The target is a bacterial protein containing a DUF4440 domain, and the sequence shown may represent just one domain of it.

Target sequence: MQQTDLAPDRTQDIQTLEDLNRHYVRSAEQSDAAWYQEHLAEDFLSSHRDGSIVDRAGFLQRISGPYPGTNLQAVDVQIRLVGELALIHAGFRYKSLDGKWGSGRYTDIYARRQQRWLCVSAHFNRF

The binder is a helical minibinder of 65 residues that begins as: QRLSAKEIYRRMKRLAKKIKNGGNDDDYEELEDLYEEFLDYPPKYNSEEIREVKRLLREVKRKRQ

Computed backbone of the complex, before any changes:
Amino acid sequence: MQQTDLAPDRTQDIQTLEDLNRHYVRSAEQSDAAWYQEHLAEDFLSSHRDGSIVDRAGFLQRISGPYPGTNLQAVDVQIRLVGELALIHAGFRYKSLDGKWGSGRYTDIYARRQQRWLCVSAHFNRF
Amino acid sequence: QRLSAKEIYRRMKRLAKKIKNGGNDDDYEELEDLYEEFLDYPPKYNSEEIREVKRLLREVKRKRQ
């Protein structure tokens, strides 16, 4: 196995993070807690609109229940490599129970740990 | 003024029953808002109500489909 931290490969990292973002979004809609158990860091924290911070256990509890809408999709995805971290900025859209479209934005931060990208921080807001 | 988790649960139960008996789009909108507000509570407020709220939302989603 080659030491990737000595020979940066932005193209492969970007592709990996794009895949992670797609699975993150799909797993939220499908309530796939197993995906999050594999990809959230142990020290993961999420900032929420009510001013609270939710840790890994709290986040897993939240996503274990049904997503309230359908057709959840990421839009305007921008991935930035910042040193040892990766930032994913994106919007999202969904169809709510009343049939109307809702939206929001999120920022997720990944860190490379043990040769894997793990999500260490999230912040999202629904409009 | 923020509703308590118990108050949200009680409203969700009434609303789910109303939807079961023939709800309208406003009933579904209200239920979604209540569910999202309930999920904003920190995990330390976890109780039987949290499990029941998730079950009620699943039932409503199935009926909507």

The site spans a helical stretch of the target (Gly58, Gln61, Arg62, Ser64), the loop that follows (Gly65 to Gly69), and two strand-and-loop regions (His48 to Val54 and Tyr94 to Lys100), along with Arg126.

All structures and binding effects here, however believable, are computed predictions and not measurements. Each variant is made from the best design so far, the incumbent, and compared with it. Mutations always refer to the binder. The first incumbent is the starting design, which cannot be placed reliably on the target.

## Variant 1: Y35G

Problem. What does Y35G do by removing an aromatic side chain from the binder's second helix?

Solution. It is predicted to diminish binding, and the starting design stays. Neither version has a dependable binding mode, so contacts cannot explain the result. Glycine's general tendency to loosen helices may contribute.

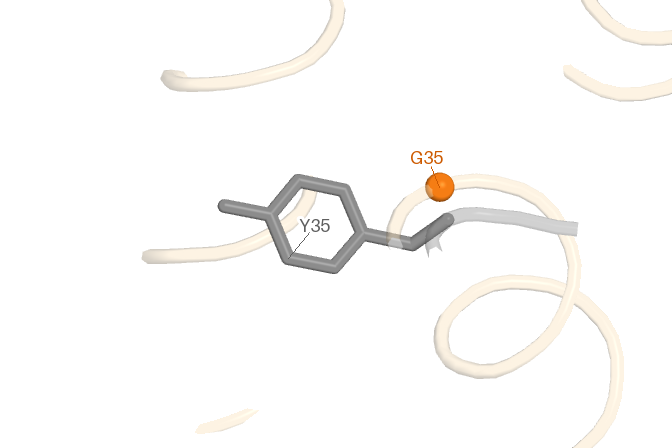
Y35G, with the old binder laid onto the new pose, the old side chain gray and the new residue orange; target residues, blue in these close-ups, are too distant to be drawn. Here and below, any dashes link polar atoms that lie close in one sampled model; the discussion ignores those that don't recur across predictions.

## Variant 2: D40L+K54L

Problem. D40L+K54L replaces charged residues in the second and third helices with leucine. How does it fare?

Solution. The variant is expected to be a weaker binder and is dropped. Its placement remains uncertain, and the loss cannot be assigned to either leucine.

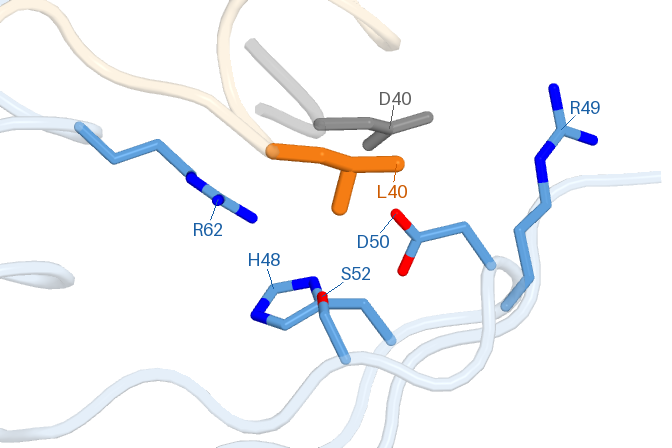
D40L with target His48, Arg49, Asp50, Ser52 and Arg62.

## Variant 3: Y28I

Problem. Y28I trades a ring in the second helix for a branched aliphatic side chain. What follows?

Solution. Predicted binding diminishes, so Tyr28 is kept. Without a trustworthy pose before or after, there are no contacts from which to argue a cause.

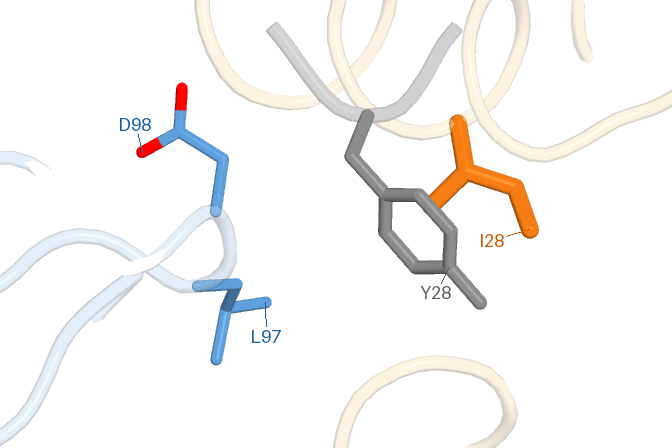
Y28I with target Leu97 and Asp98.

## Variant 4: K54Y

Problem. What happens when K54Y puts tyrosine in place of a lysine in the third helix?

Solution. This is expected to be a much stronger binder, and it becomes the incumbent. A well-defined complex appears, in which binder Tyr54 hydrogen-bonds to the backbone of target Gln61 and lies against Ser64, Gly65 and Pro66. Tyrosine plausibly suits this spot because its flat ring can cover the exposed glycine-proline turn while its hydroxyl reaches the backbone. A flexible, charged lysine offers no comparable surface.

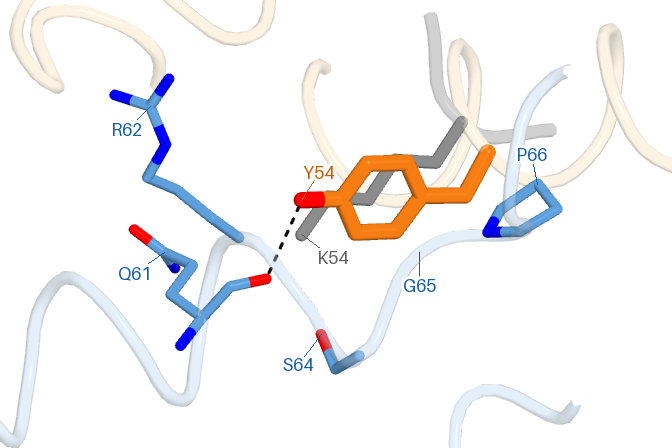
K54Y with target Gln61, Arg62, Ser64, Gly65 and Pro66.

## Variant 5: E32F+Y35A

Problem. E32F+Y35A adds one ring to the second helix and removes another. How does the exchange turn out?

Solution. It is predicted to diminish binding sharply and is discarded. In the incumbent, binder Glu32 touches target Pro68 and hydrogen-bonds to Ser96 and the Leu97 backbone. Binder Tyr35 rests on Pro66 and Pro68 and bonds to the Pro66 backbone. Neither replacement side chain can make such bonds, and the defined pose is lost. Either mutation could be responsible.

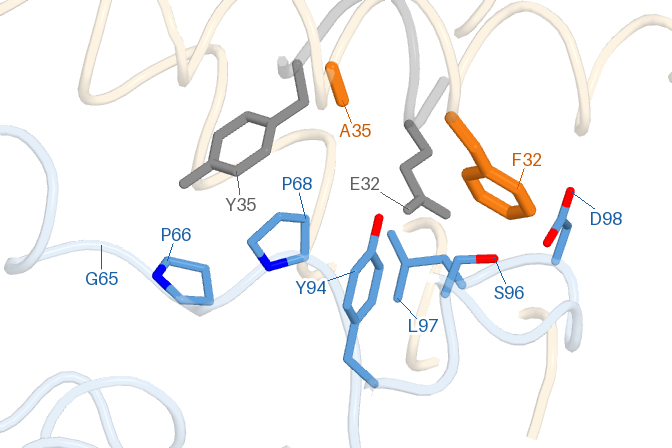
E32F+Y35A with target residues including Pro66, Pro68, Ser96 and Leu97.

## Variant 6: D40N

Problem. What is the effect of D40N, which neutralizes a charge near the end of the second helix?

Solution. Predicted binding is essentially unchanged, and the incumbent stands. Binder Asp40 forms salt bridges with target Arg49 and Arg62 but also sits near the like-charged Asp50. Asn40 gives up the bridges and hydrogen-bonds to Asp50 instead, while binder Tyr41 gains contact with target Val54. The lost attraction and the relieved repulsion may roughly cancel.

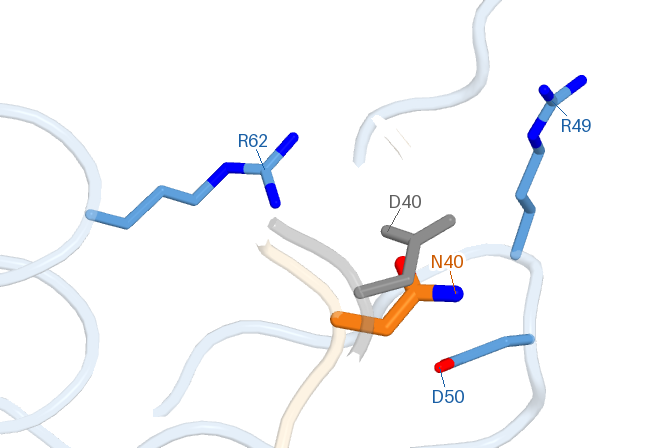
D40N with target Arg49, Asp50 and Arg62.

## Variant 7: Y54D+L57Y

Problem. Y54D+L57Y moves the tyrosine one turn along the third helix and leaves an aspartate behind. What is the result?

Solution. A far weaker binder is expected, and the incumbent remains. Binder Tyr54 and Leu57 both lean on target Pro66, and after the exchange no reliable pose is found. Aspartate probably cannot cover the turn as the ring does, though tyrosine at 57 might also crowd the loop.

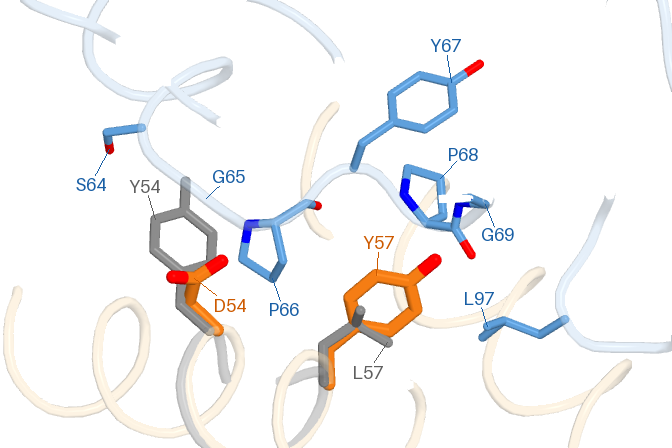
Y54D+L57Y laid onto the earlier design's pose, with target Ser64 through Gly69 and Leu97.

## Variant 8: Y35I

Problem. Y35I keeps this second-helix position hydrophobic but changes its shape. How does the design respond?

Solution. The mutation is predicted to diminish binding greatly and is rejected. The complex is no longer well defined. Isoleucine has neither the flat face that Tyr35 presents to target Pro66 and Pro68 nor a group to bond with the Pro66 backbone, so hydrophobicity alone seems insufficient.

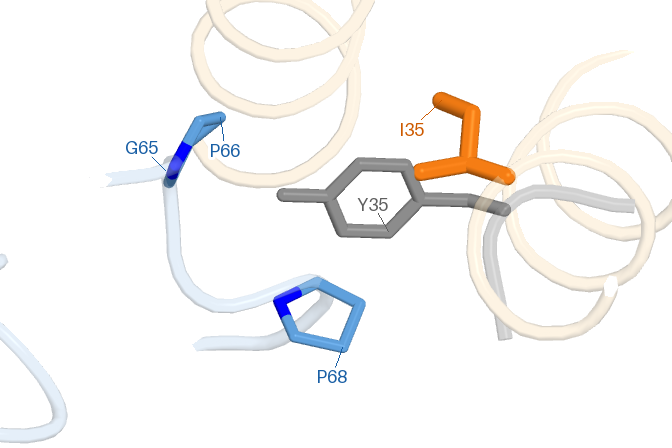
Y35I laid onto the earlier design's pose, with target Gly65, Pro66 and Pro68.

## Variant 9: Y35F

Problem. Y35F keeps the ring and removes only the hydroxyl. What does that do?

Solution. The variant is expected to be a much weaker binder, so Tyr35 stays. Phenylalanine could in principle still cover the target's prolines, yet the pose becomes uncertain. This points to the hydroxyl's bond with the Pro66 backbone as a key feature, one that glycine, alanine and isoleucine also lack.

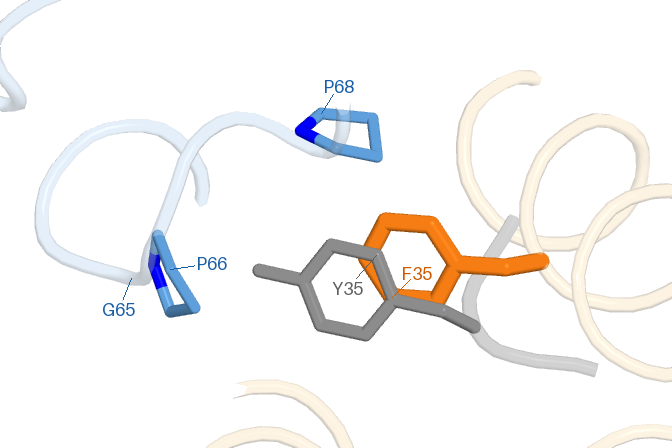
Y35F with target Gly65, Pro66 and Pro68.

## Variant 10: R64K

Problem. R64K swaps one positive residue for another at the end of the third helix. Does it matter?

Solution. The prediction is for about the same binding, and Arg64 is retained. Binder Arg64 hydrogen-bonds to the backbone of target Leu97, whereas lysine only grazes Leu97, Asp98 and Gly99. That bond at the edge of the interface apparently contributes little.

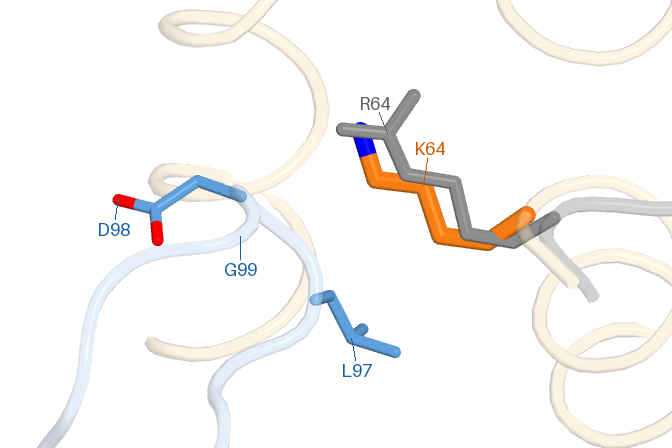
R64K with target Leu97, Asp98 and Gly99.

## Variant 11: D25S+D40N

Problem. D25S+D40N removes a negative charge from each end of the second helix. How does the pair perform?

Solution. It is predicted to boost binding, and both mutations enter the incumbent. Binder Asp25 only brushes target Asp98, while Ser25 hydrogen-bonds to Asp98 and Lys100. Asn40 exchanges the aspartate's salt bridges for hydrogen bonds to target Asp50, Ser52 and Arg62, and nestles against His48 and Val54.

Elsewhere, binder Asp33 gains salt bridges to target Arg49 and Arg126, and Pro43 meets target Gln61. Binder Glu29 no longer sits near the like-charged Asp98, and Glu32 leaves target Pro68. Less repulsion from the target's aspartates is a plausible explanation. Since D40N alone makes no clear difference, D25S seems to be involved, but it may need its partner.

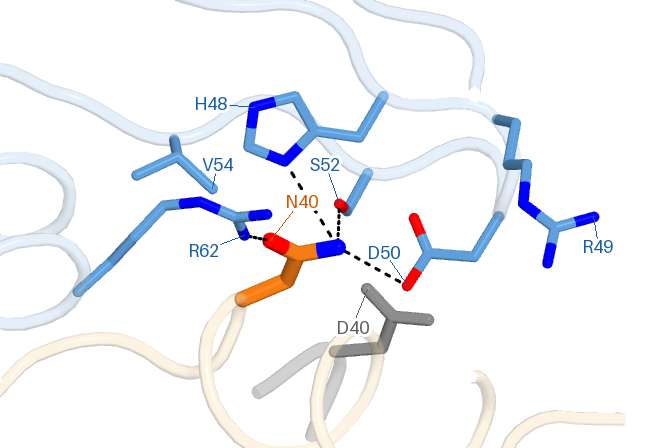
D40N with target His48, Arg49, Asp50, Ser52, Val54 and Arg62.

## Variant 12: Y54F+L57R

Problem. In the third helix, Y54F+L57R removes a hydroxyl and introduces a positive charge. What is the outcome?

Solution. Binding is predicted to diminish steeply, and neither mutation is kept. Phe54 cannot reproduce the tyrosine's bond to the backbone of target Gln61. Arg57 puts a charge where leucine fits against the nonpolar Pro66, Pro68 and Leu97. Either change might account for the loss of a defined pose.

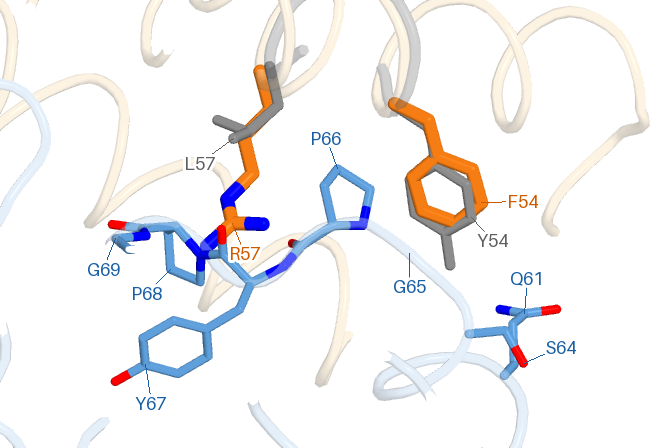
Y54F+L57R laid onto the earlier design's pose, with target Gln61 and Ser64 through Gly69.

## Variant 13: L39Q

Problem. What comes of L39Q, which places a polar amide in the second helix?

Solution. A weaker binder is expected, so Leu39 stays. Leucine sits against target Arg62. Glutamine keeps that contact and adds a hydrogen bond to the Arg62 backbone, but binder Asn40 loses touch with target Val54. The new bond may not repay the cost of shielding a polar group from water where leucine already fits.

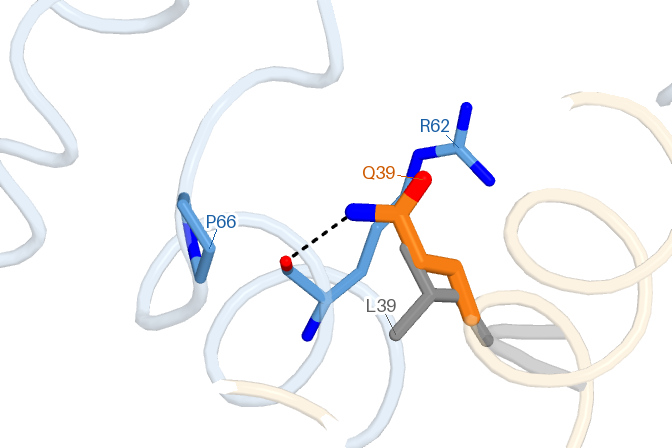
L39Q with target Arg62 and Pro66.

## Variant 14: L39D

Problem. L39D puts a short, negatively charged side chain at the same position. How does it compare with the incumbent?

Solution. This mutation is predicted to diminish binding severely and is set aside. Pairing aspartate with target Arg62 looks attractive on paper, but no dependable complex emerges. Leu39 probably uses the nonpolar part of the arginine, so a neighboring charge need not call for its opposite.

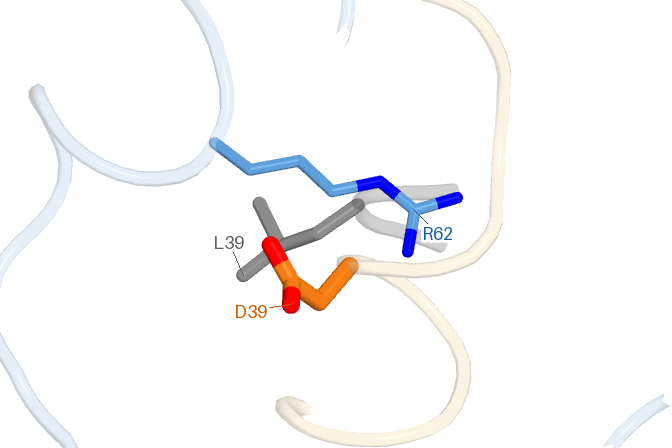
L39D with target Arg62.

## Variant 15: N40S+K61E

Problem. N40S+K61E shortens a polar residue in the second helix and reverses a charge in the third. What happens?

Solution. The pair is expected to make a far weaker binder, and the incumbent holds. The placement becomes unreliable. Serine may be too short for Asn40's bonds to target Asp50, Ser52 and Arg62. Binder Lys61 touches target Leu97 and donates hydrogen bonds to the Tyr67 and Gly69 backbone, which glutamate cannot do. The two effects cannot be separated here.

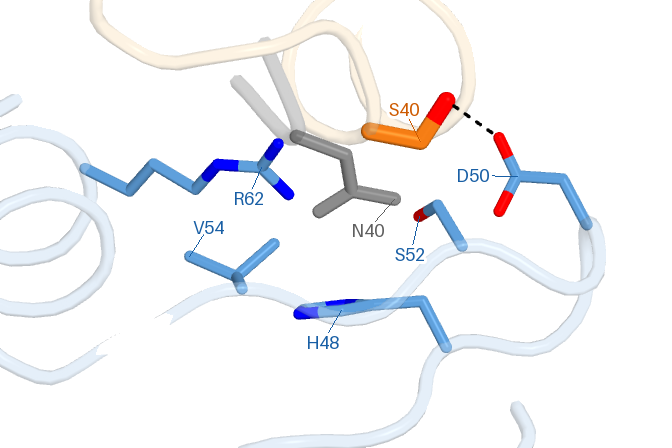
N40S with target His48, Asp50, Ser52, Val54 and Arg62.

## Variant 16: E32M+E37T

Problem. E32M+E37T replaces two glutamates in the second helix with uncharged residues. How does this variant do?

Solution. Predicted binding diminishes, and both glutamates remain. Met32 lies against target Pro68, Tyr94, Leu97 and Arg126 but lacks Glu32's bond to the Leu97 backbone. Position 37 only skims target Asp50 in either form. Binder Pro43 also loses target Gly58 and Gln61, and binder Ile50 loses Gln61. The added nonpolar contact may not offset these losses, though neither mutation is tested alone.

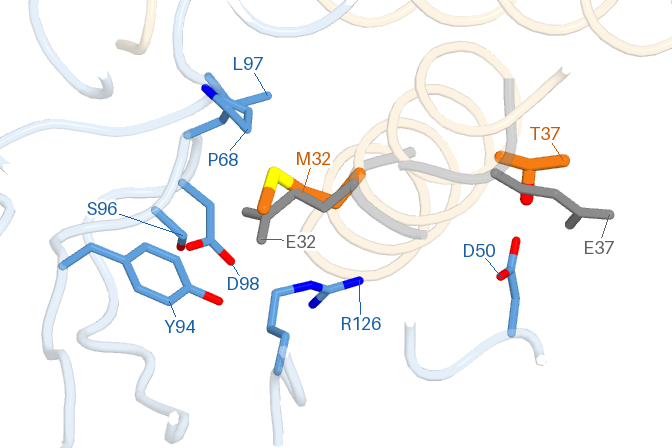
E32M+E37T with target residues including Asp50, Pro68, Tyr94, Leu97 and Arg126.

## Variant 17: P43L

Problem. What does P43L do in the loop between the binder's second and third helices?

Solution. It is expected to give a stronger binder and becomes the incumbent. Binder Pro43 touches target Ala57, Gly58 and Gln61, yet Leu43 makes no lasting contact, so the mutated site does not explain the gain. Elsewhere, binder Glu32 leaves target Leu97 for Arg126, Tyr41 meets target Ser52, and Asn40 loses target Val54. Releasing proline's backbone constraint may let the second helix settle differently.

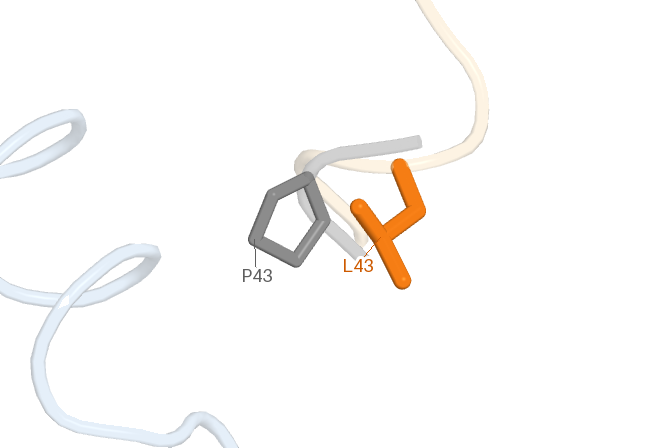
P43L, with the old binder laid onto the new pose and no target residue near enough to be drawn.

## Variant 18: E32D+L39V

Problem. E32D+L39V shortens two second-helix side chains while preserving their chemical character. What is the effect?

Solution. The changes are predicted to diminish binding greatly and are not adopted. Binder Glu32 now rests against target Tyr94 and Arg126, with a hydrogen bond to the former and a salt bridge to the latter. Asp32 keeps only the bridge. Val39 still touches target Arg62, and binder Pro42 gains target Gln61. Lost reach at 32 is a plausible cause, but the smaller valine may share responsibility.

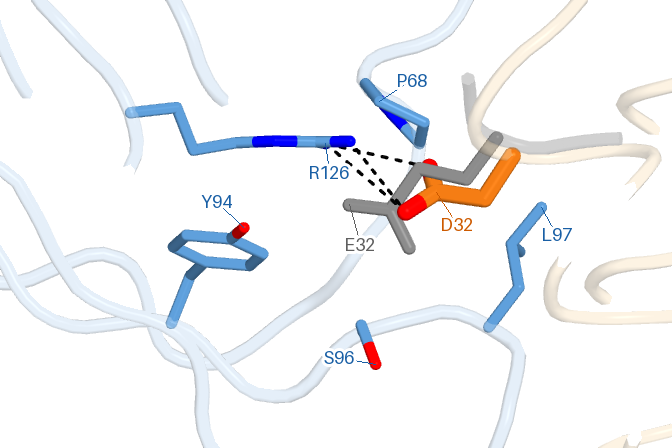
E32D with target Pro68, Tyr94, Ser96, Leu97 and Arg126.

## Variant 19: S25Y+L39F

Problem. S25Y+L39F places aromatic rings at two positions in the second helix. How does it fare?

Solution. A much weaker binder is expected, and the incumbent is unchanged. Binder Ser25 by now makes only glancing contact with target Asp98 and Lys100, whereas Tyr25 presses against Asp98. Phe39 meets target Arg62 as leucine does. However, binder Glu36 loses its salt bridge to target Arg49, and Glu32 no longer rests against Arg126. One or both rings may nudge the helix out of position.

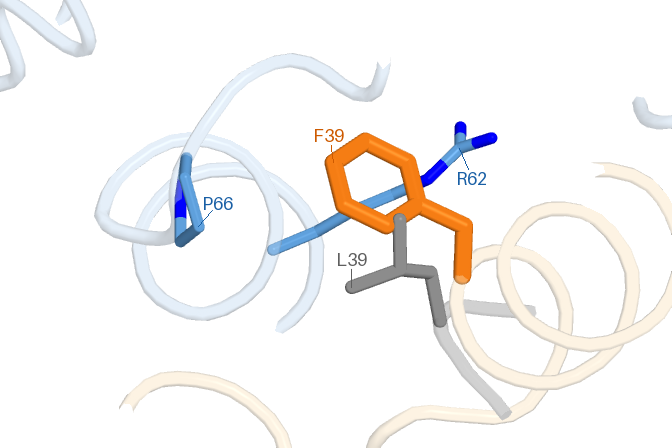
L39F with target Arg62 and Pro66.

## What the target wants

The best design is variant 17, which carries D25S+D40N+P43L+K54Y and is expected to be a far stronger binder than the start.

Final sequence: QRLSAKEIYRRMKRLAKKIKNGGNSDDYEELEDLYEEFLNYPLKYNSEEIREVYRLLREVKRKRQ

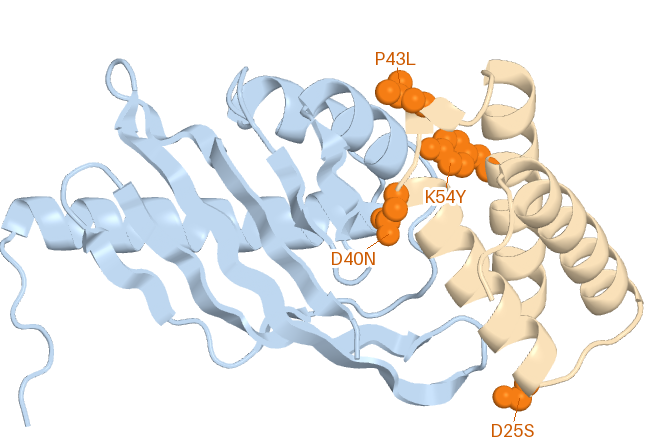
The whole final complex, with the target pale blue, the binder pale orange and the side chains that differ from the start as orange spheres.

The predictions favor tyrosines at binder positions 35 and 54, each laying a ring against target Pro66 and hydrogen-bonding to nearby backbone. The case for the hydroxyl is clearest at 35. Binder Leu57 and Arg58 add to the cover over Pro66, and Lys61 bonds to the backbone of the same target loop.

Toward target Arg49 and Arg126, the modelled interface uses the binder's acidic Glu32, Asp33 and Glu36, with Glu32 long enough to reach Tyr94 too. Near target Asp50 and Asp98, the predictions favor neutral polar residues, Asn40 and Ser25, taken together. At binder position 39 they favor leucine, a medium-sized nonpolar partner for target Arg62. Leucine is also preferred to proline at 43, apparently for indirect reasons. Around the rim, binder Tyr41 and Pro42 cover target Ser52, Val54 and Gly58, while Tyr28 and Arg64 meet Leu97 and Asp98, with lysine about as good at 64.

The predictions argue against replacing Tyr35, even with phenylalanine, and against polar or acidic residues at 39. On the less direct evidence of paired mutations, they also discourage changing Glu32, Tyr54 or Leu57, shortening Asn40, reversing the charge of Lys61, resizing Leu39 or adding bulk at 25.